Q: What is the target?

A: It is a TonB C-terminal domain-containing protein from Bacteroidota, possibly just one domain of it. All structures and binding outcomes here are computed predictions, with no experiment behind them.

Q: The target sequence is: MKKLICISIFFILSSISYAQKPVVTDEDVAIELVTKEMDEVFQSEDFLKKKNKKYADIKGKMVVDIGVIQSGKVATFFKVESDVTNIDFINFMSEYILTHKFKFKLQKKQRFKIRYTITF

The starting design, a 68-residue minibinder, is: DSDRRERFFYDLIDQIRRALAGGGIFVVREDLLDELLNDILDDIEDEGIKEAMKRMLRRLFELIKRAQ

Predicted complex (target, then binder):
């Protein structure tokens, strides 16, 4: 009984340590990682299924600025330009960006604005 | 590092200006707004000025939200 409790605590503590996000300090690396993770979001089955269900006929490009804060969360979304003007679709796209949690952190009090081009 | 934070602040001001002029769609996560404002205004030592700027920026974000 006592050995199982100790072993369980050890696995829990090891799992916590193992799950810690890497800290990214270089802007070029942050741009690469943001681009990679956003590409994965907009190529995901979840996105494509919902886009094809409600917005199948909407195609084009959108350029956005993504404000990433220290925790790896997205604090700001700014549409720089877009081939489409449909507000419901732009808001649909913005929710995928605004709710995304990046797999990296930044240095304390560090922020990045990253320009990203979405093809839809 | 302070250069990147300063650049981010000036870019944010430009995004606010363009959004108020109708030149873009701008969304701020409201649950992260306090963290954002505290961090970008951290270098301001005068507490009164810092709080006045936070109040102004919150009002600008509300105006943008209503206009969109």
């Amino acid at each position: 009984m006592k050995k199982l409790i100790c072993i369980s605590i050890f696995f829990i503590l090891s799992s916590i340590s193992y799950a810690q996000k890497p800290v990214v300090t270089d802007e070029d690396v942050a741009i690469e990682l943001v681009t990679k993770e956003m590409d994965e979001v907009f190529q995901s089955e979840d996105f494509l299924k919902k886009k094809n269900k409600k917005y199948a006929d909407i195609k084009g490009k959108m350029v956005v600025d993504i404000g990433v804060i220290q925790s790896g969360k997205v604090a700001t979304f700014f549409k720089v330009e877009s081939d489409v003007t449909n507000i419901d679709f732009i808001n649909f796209m913005s929710e995928y960006i605004l709710t995304h949690k990046f797999k990296f952190k930044l240095q304390k009090k560090q922020r990045f604005k990253i320009r990203y081009t979405i093809t839809f | 590092d302070s250069d990147r934070r300063e650049r981010f602040f000036y870019d944010l001001i430009d995004q606010i200006r363009r959004a108020l002029a109708g030149g873009g769609i701008f969304v701020v996560r409201e649950d992260l707004l306090d963290e954002l404002l505290n961090d970008i205004l951290d270098d301001i030592e005068d507490e009164g000025i810092k709080e006045a700027m936070k109040r102004m920026l919150r009002r600008l974000f509300e105006l943008i939200k209503r206009a969109q």

Where does it sit?

A: The binder's strand pairs with the target strand running from Ala75 to Lys79, beside a target helix bearing Ile90 and Leu98. The binder's first two helices cover the neighboring sheet and loops, including target Ile69 and the stretch from Lys109 to Lys113. Each round mutates the incumbent, the best design so far, and is compared with it.

Q: The first round is A21T, in the binder's first helix, where Ala21 has no lasting contact with the target. Would the binder bind better or worse?

A: Neither, it is predicted to be similar. Thr21 also stays clear of the target, which probably explains why.

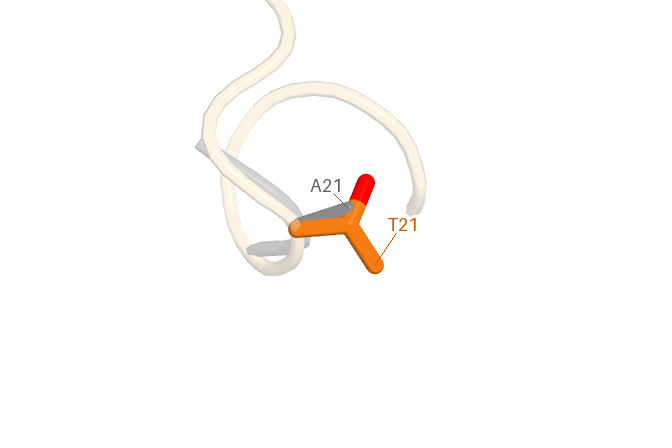
A21T is shown with the old side chain gray and the new one orange; target residues, blue in close-ups, are too distant to be drawn here. Only one of the repeated predictions is pictured each time, with dashes for its possible hydrogen bonds; the description keeps to bonds found in a majority of the models.

Q: Binder Arg18 rests on target Phe78, and binder Leu32 on target Ile69, Lys73 and Ala75. Does the R18W/L32D variant bind more tightly than the incumbent?

A: No, far less tightly in the prediction, and it has no reliable placement on the target. A carboxylate may be poorly tolerated where leucine was packed, but the bulky tryptophan could also be responsible.

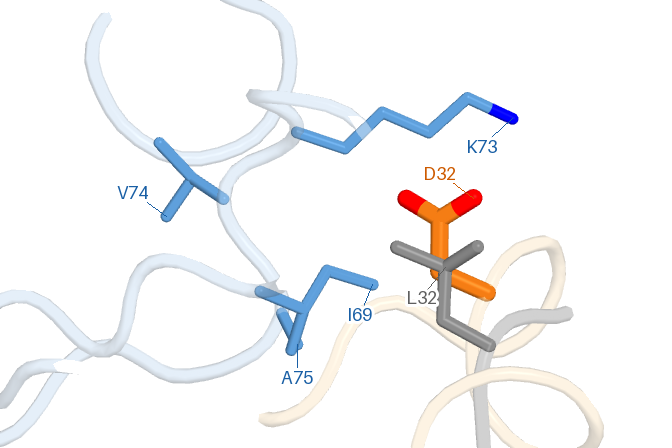
L32D is shown with target Ile69, Lys73, Val74 and Ala75.

Q: Asp42, in a binder loop, forms a salt bridge with target Lys109. What is the expected outcome of D42E?

A: Likely comparable to the incumbent. Glu42 keeps the charge and the bridge, so its extra length seems to add little. The starting design stays.

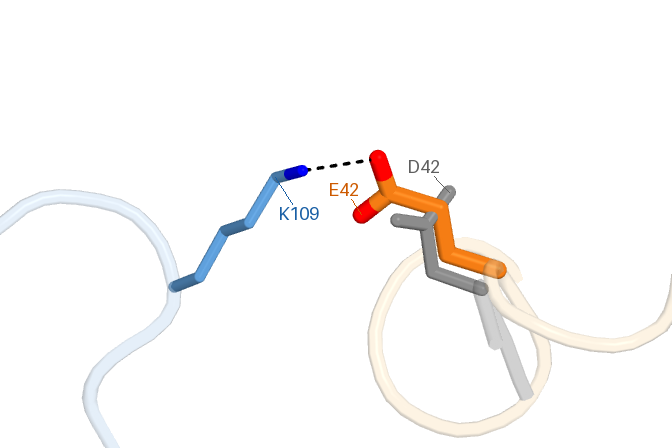
D42E is shown with target Lys109.

Q: In the binder's first helix, Arg4 lies against target Phe112 and Arg18 against target Phe78. Will the target be bound less tightly after R4K/R18Q?

A: No, about equally tightly, as modelled. Lys4 and Gln18 meet the same rings, suggesting that neither contact requires arginine.

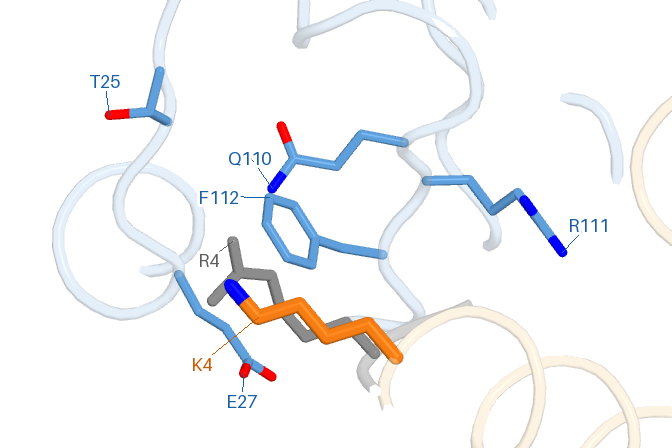
R4K is shown with target Glu27, Arg111 and Phe112.

Q: Val27, on the binder's strand, pairs its backbone with target Phe77 and touches that residue and Leu98. Binder Asp42 bridges to target Lys109. Does the binder attach better after V27K/D42E?

A: Yes, it is predicted to attach better, and this becomes the incumbent. Lys27 keeps valine's contacts and reaches the target helix's Asn91 and Ser94, hydrogen bonding to both, while Glu42 keeps its bridge. Since D42E alone changed little, the longer reach at position 27 is the likely cause.

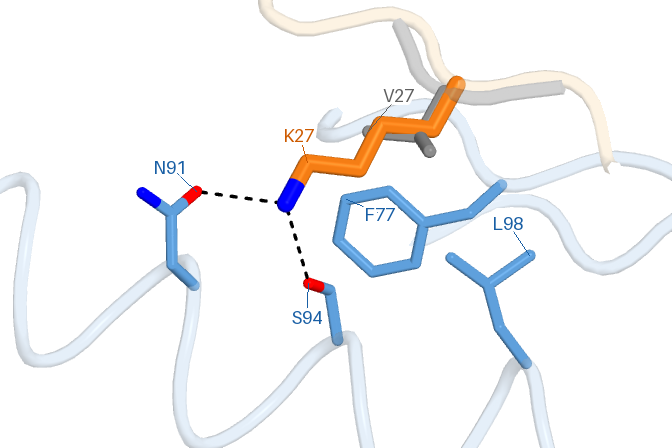
V27K is shown with target Phe77, Asn91, Ser94 and Leu98.

Q: Binder Ile25 pairs with target Lys79 and touches Ile87 and Ile90. Binder Arg29 pairs with target Ala75 and hydrogen bonds to the backbone of Leu98. Would binding be better or worse after I25V/R29V?

A: Worse, by the prediction. The backbone pairing survives, but Val25 falls short of target Ile87, and Val29 touches target Ala75 and Leu98 without the bond to Leu98. Losing that bond may matter, though the mutations are not separated.

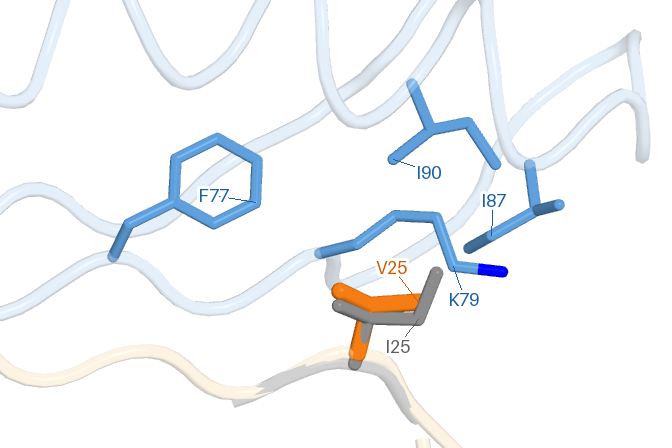
I25V is shown with target Phe77, Lys79, Ile87 and Ile90.

Q: Leu36, in the binder's second helix, only grazes target Ile69 and Thr76. Does the L36A variant bind more tightly than the incumbent?

A: No, it is expected to bind far less tightly. Ala36 has no persistent target contact, and binder Phe26 slips off target Phe77. These small changes hardly explain the drop; perhaps leucine supports the packing that holds the binder's helix and strand in place.

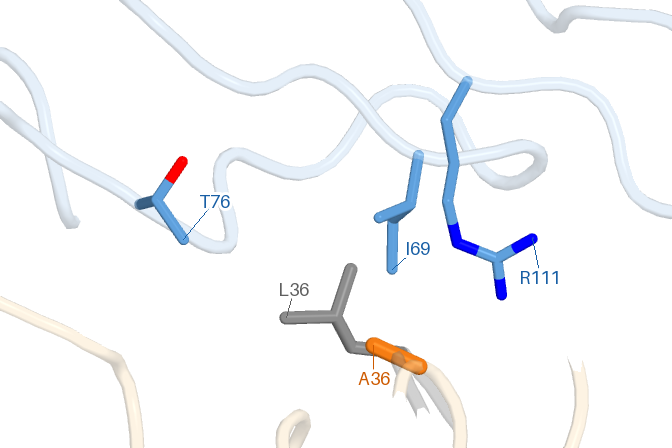
L36A is shown with target Ile69, Thr76 and Arg111.

Q: Binder Arg4 touches target Phe112, and binder Glu42 bridges to target Lys109. What is the expected outcome of R4Y/E42R?

A: Likely comparable to the incumbent. Tyr4 lies against target Phe112 and Glu27, while Arg42 still touches Lys109 despite their like charges. Either the salt bridge contributes little or the tyrosine offsets its loss.

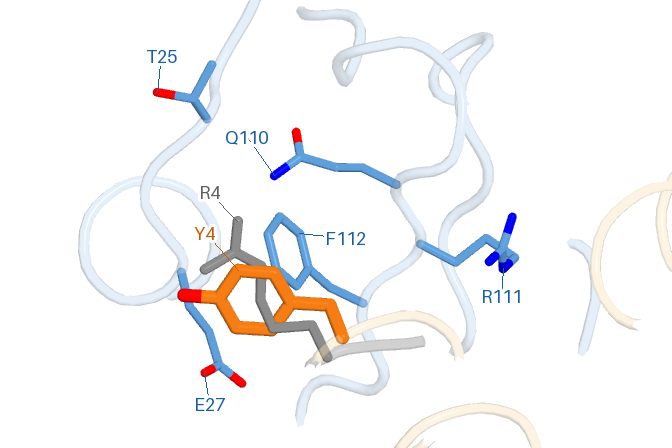
R4Y is shown with target Glu27, Arg111 and Phe112.

Q: Binder Tyr10 makes no regular target contact, while binder Lys27 hydrogen bonds to target Asn91 and Ser94. Will the target be bound less tightly after Y10E/K27F?

A: No, predicted binding is about equal. Glu10 stays off the target, and Phe27 lies against target Phe77, Asn91, Ser94 and Leu98 without side-chain hydrogen bonds. Filling this space may therefore matter more than lysine's charge. The incumbent keeps Lys27.

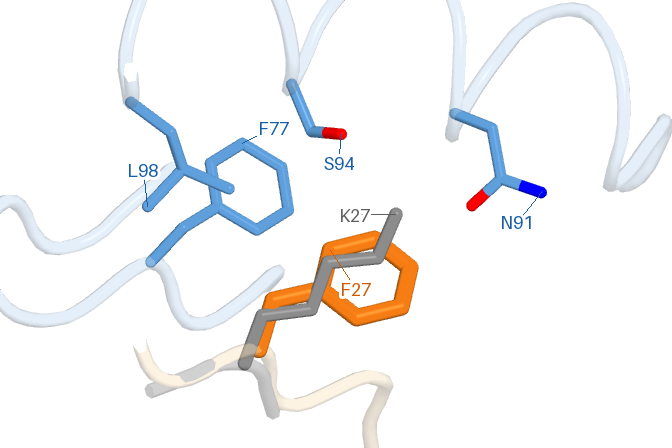
K27F is shown with target Phe77, Asn91, Ser94 and Leu98.

Q: Binder Ile25 sits against target Lys79, Ile87 and Ile90. Does the binder attach better after I25R?

A: No, about as before in the model. Arg25 keeps the backbone pairing and touches Lys79 and Ile90, probably through its aliphatic stem. It loses Ile87 at no evident cost, which hints that R29V was the more harmful half of I25V/R29V.

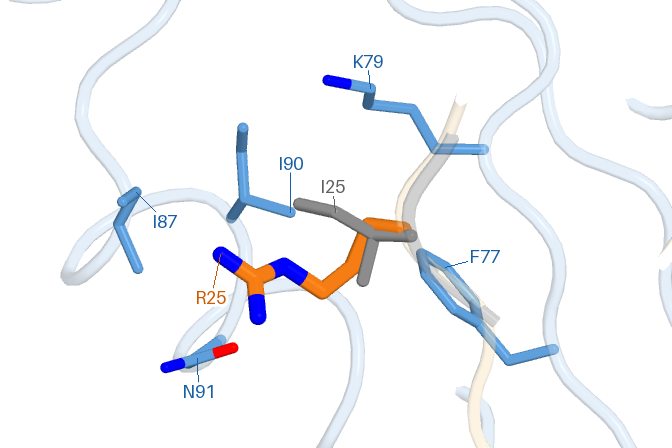
I25R is shown with target Lys79, Ile87 and Ile90.

Q: On the binder's strand, Phe26 covers target Thr76, Phe77 and Phe78, and Val28 brushes target Ala75 and Thr76. Would binding be better or worse after F26M/V28E?

A: Worse, as computed. Met26 retains only Phe78, Glu28 remains marginal, and binder Leu32 loses target Ala75, although binder Leu36 gains it. The missing ring may leave the sheet less well covered, or the new charge may be poorly accommodated.

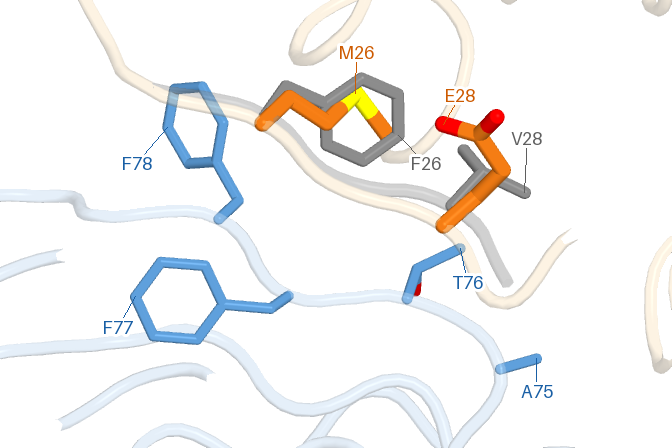
F26M/V28E is shown with target Ala75, Thr76, Phe77 and Phe78.

Q: Ile40, in the binder's second helix, leans on target Arg111, and binder Glu42 bridges to target Lys109. Does the I40V/E42D variant bind more tightly?

A: No, it is predicted to bind about as tightly. Val40 scarcely reaches Arg111 and Asp42 keeps the bridge, so the contact from position 40 looks dispensable.

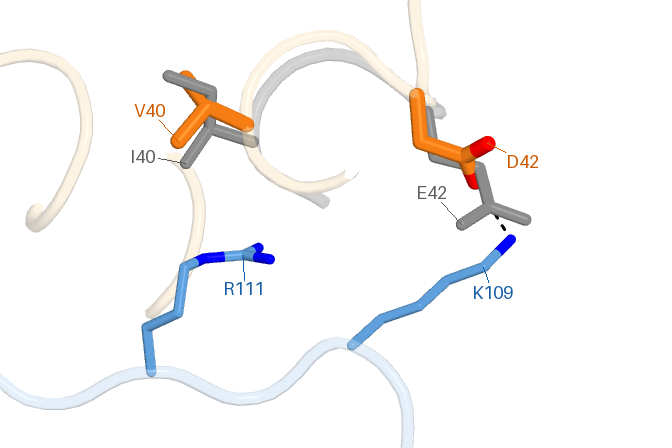
I40V/E42D is shown with target Lys109 and Arg111.

Q: Binder Arg4 rests on target Phe112, while Met53, in the binder's third helix, has no stable target contact. What is the expected outcome of R4Q/M53Q?

A: Likely improved, and both mutations join the incumbent. Gln4 still meets Phe112, and Gln53 stays off the target. Binder Arg5 gains target Lys109, while binder Phe26 and Leu32 lose target Phe77 and Ile69, respectively. These contacts offer no clear explanation, and neither mutation can be credited alone.

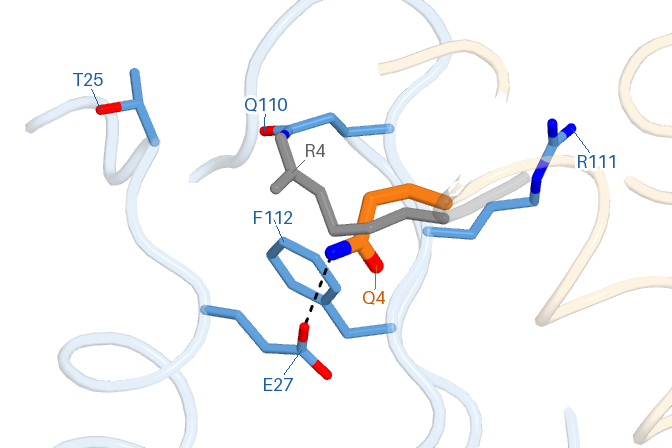
R4Q is shown with target Glu27, Arg111 and Phe112.

Q: In the binder's first helix, Arg5 touches target Lys109 and the like-charged Arg111, and Arg7 forms a salt bridge with target Glu27. Will the target be bound less tightly after R5W/R7M?

A: Yes, less tightly, according to the prediction. Trp5 keeps only Lys109, Met7 loses hold of the target, and binder Gln4 leaves target Phe112. New contacts appear elsewhere, but seemingly do not make up for the lost bridge or the looser packing at this end of the helix.

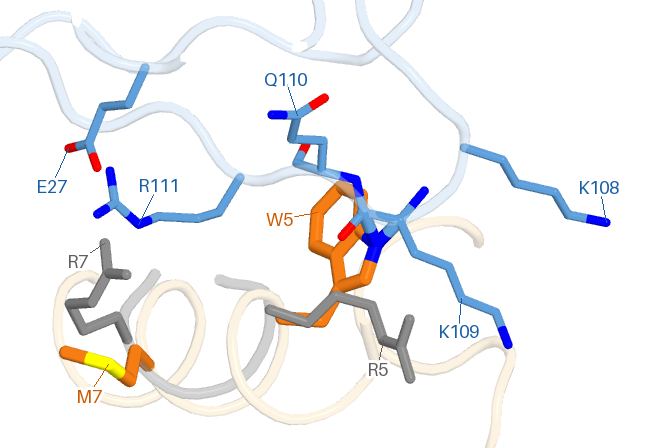
R5W/R7M is shown with target Glu27, Lys109 and Arg111.

Q: Asp39, in the binder's second helix, has a salt bridge and a backbone hydrogen bond to target Arg111. Does the binder attach better after D39I?

A: Yes, it is expected to attach better, and this becomes the incumbent. Ile39 keeps the backbone bond and nestles against target Ile69 and Arg111. Binder Glu42 now bridges to Arg111, and binder Gln15 gains a hydrogen bond to target Asp65. The benefit plausibly comes from adding hydrophobic packing while a nearby acid takes over the charge pairing.

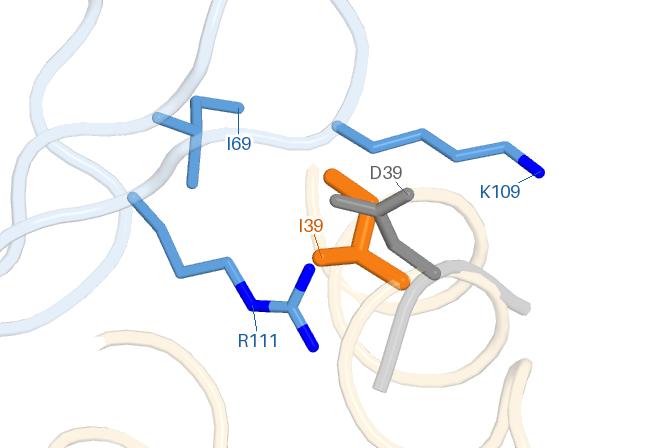
D39I is shown with target Ile69, Lys109 and Arg111.

Q: In the loop before the binder's strand, Gly22 has no consistent target contact and Gly24 skims target Phe78 and Lys79. Would binding be better or worse after G22Q/G24A?

A: Neither, it is modelled as similar. Gln22 stays clear and Ala24 settles on Phe78. Binder Phe26 regains target Phe77, but binder Phe8 loses target Gly67 and the bond to target Asp65 disappears, so small gains and losses may cancel.

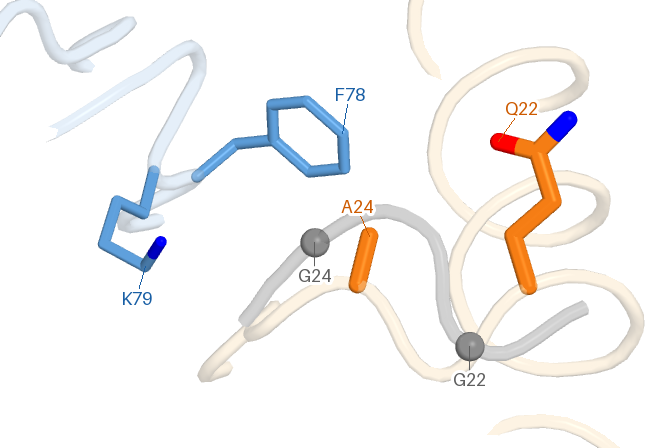
G22Q/G24A is shown with target Phe78 and Lys79.

Q: Binder Gln15 bonds to target Asp65 and touches Phe78, while binder Leu32 rests on target Lys73 and Ala75. Does the Q15S/L32Y variant bind more tightly?

A: No, predicted binding is far weaker. Ser15 keeps Phe78 but loses the hydrogen bond, and Tyr32 trades Ala75 for target Val74. That bond also vanished harmlessly in the previous round, so a poorly fitting tyrosine is a reasonable suspect, though it is not isolated.

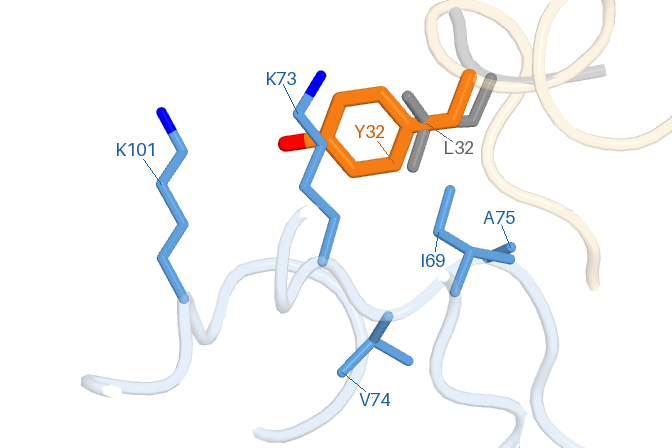
L32Y is shown with target Ile69, Lys73, Val74 and Ala75.

Q: Which design is best overall?

A: The one carrying R4Q/V27K/D39I/D42E/M53Q, predicted to bind far better than the start, with a confidently modelled interface. Its sequence is: DSDQRERFFYDLIDQIRRALAGGGIFKVREDLLDELLNIILEDIEDEGIKEAQKRMLRRLFELIKRAQ

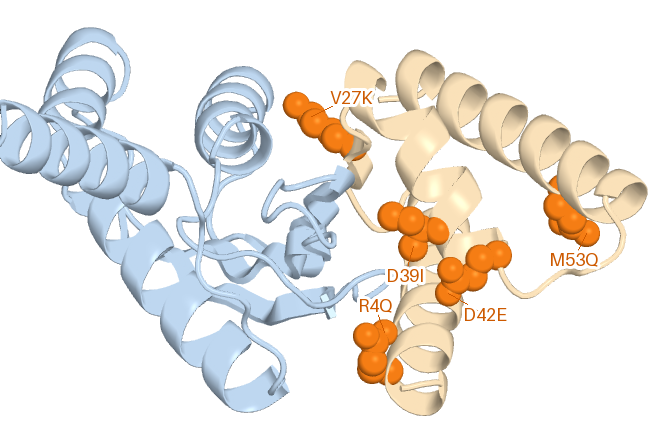
The final complex is shown with the target pale blue, the binder pale orange and the side chains that differ from the start as orange spheres.

Q: What does this target want from a binder?

A: The predictions favor backbone pairing from binder positions 25, 27 and 29 to target Lys79, Phe77 and Ala75. Position 27 suits a side chain long enough to reach target Asn91 and Ser94, such as lysine or phenylalanine, while 25 accepts isoleucine or arginine. They also favor isoleucine at 39, against target Ile69 and Arg111, with an acid nearby at 42, although that position tolerated variation earlier.

Binder Phe8 and Asp11 supply aromatic packing and a salt bridge around target Lys113, but neither is varied. Binder Arg5, Arg7, Gln15, Phe26, Val28 and Arg29 look worth keeping, on evidence from paired mutations only. The predictions argue most directly against cutting binder Leu36 to alanine and, less certainly, against replacing Leu32 with an acid or a bulky aromatic.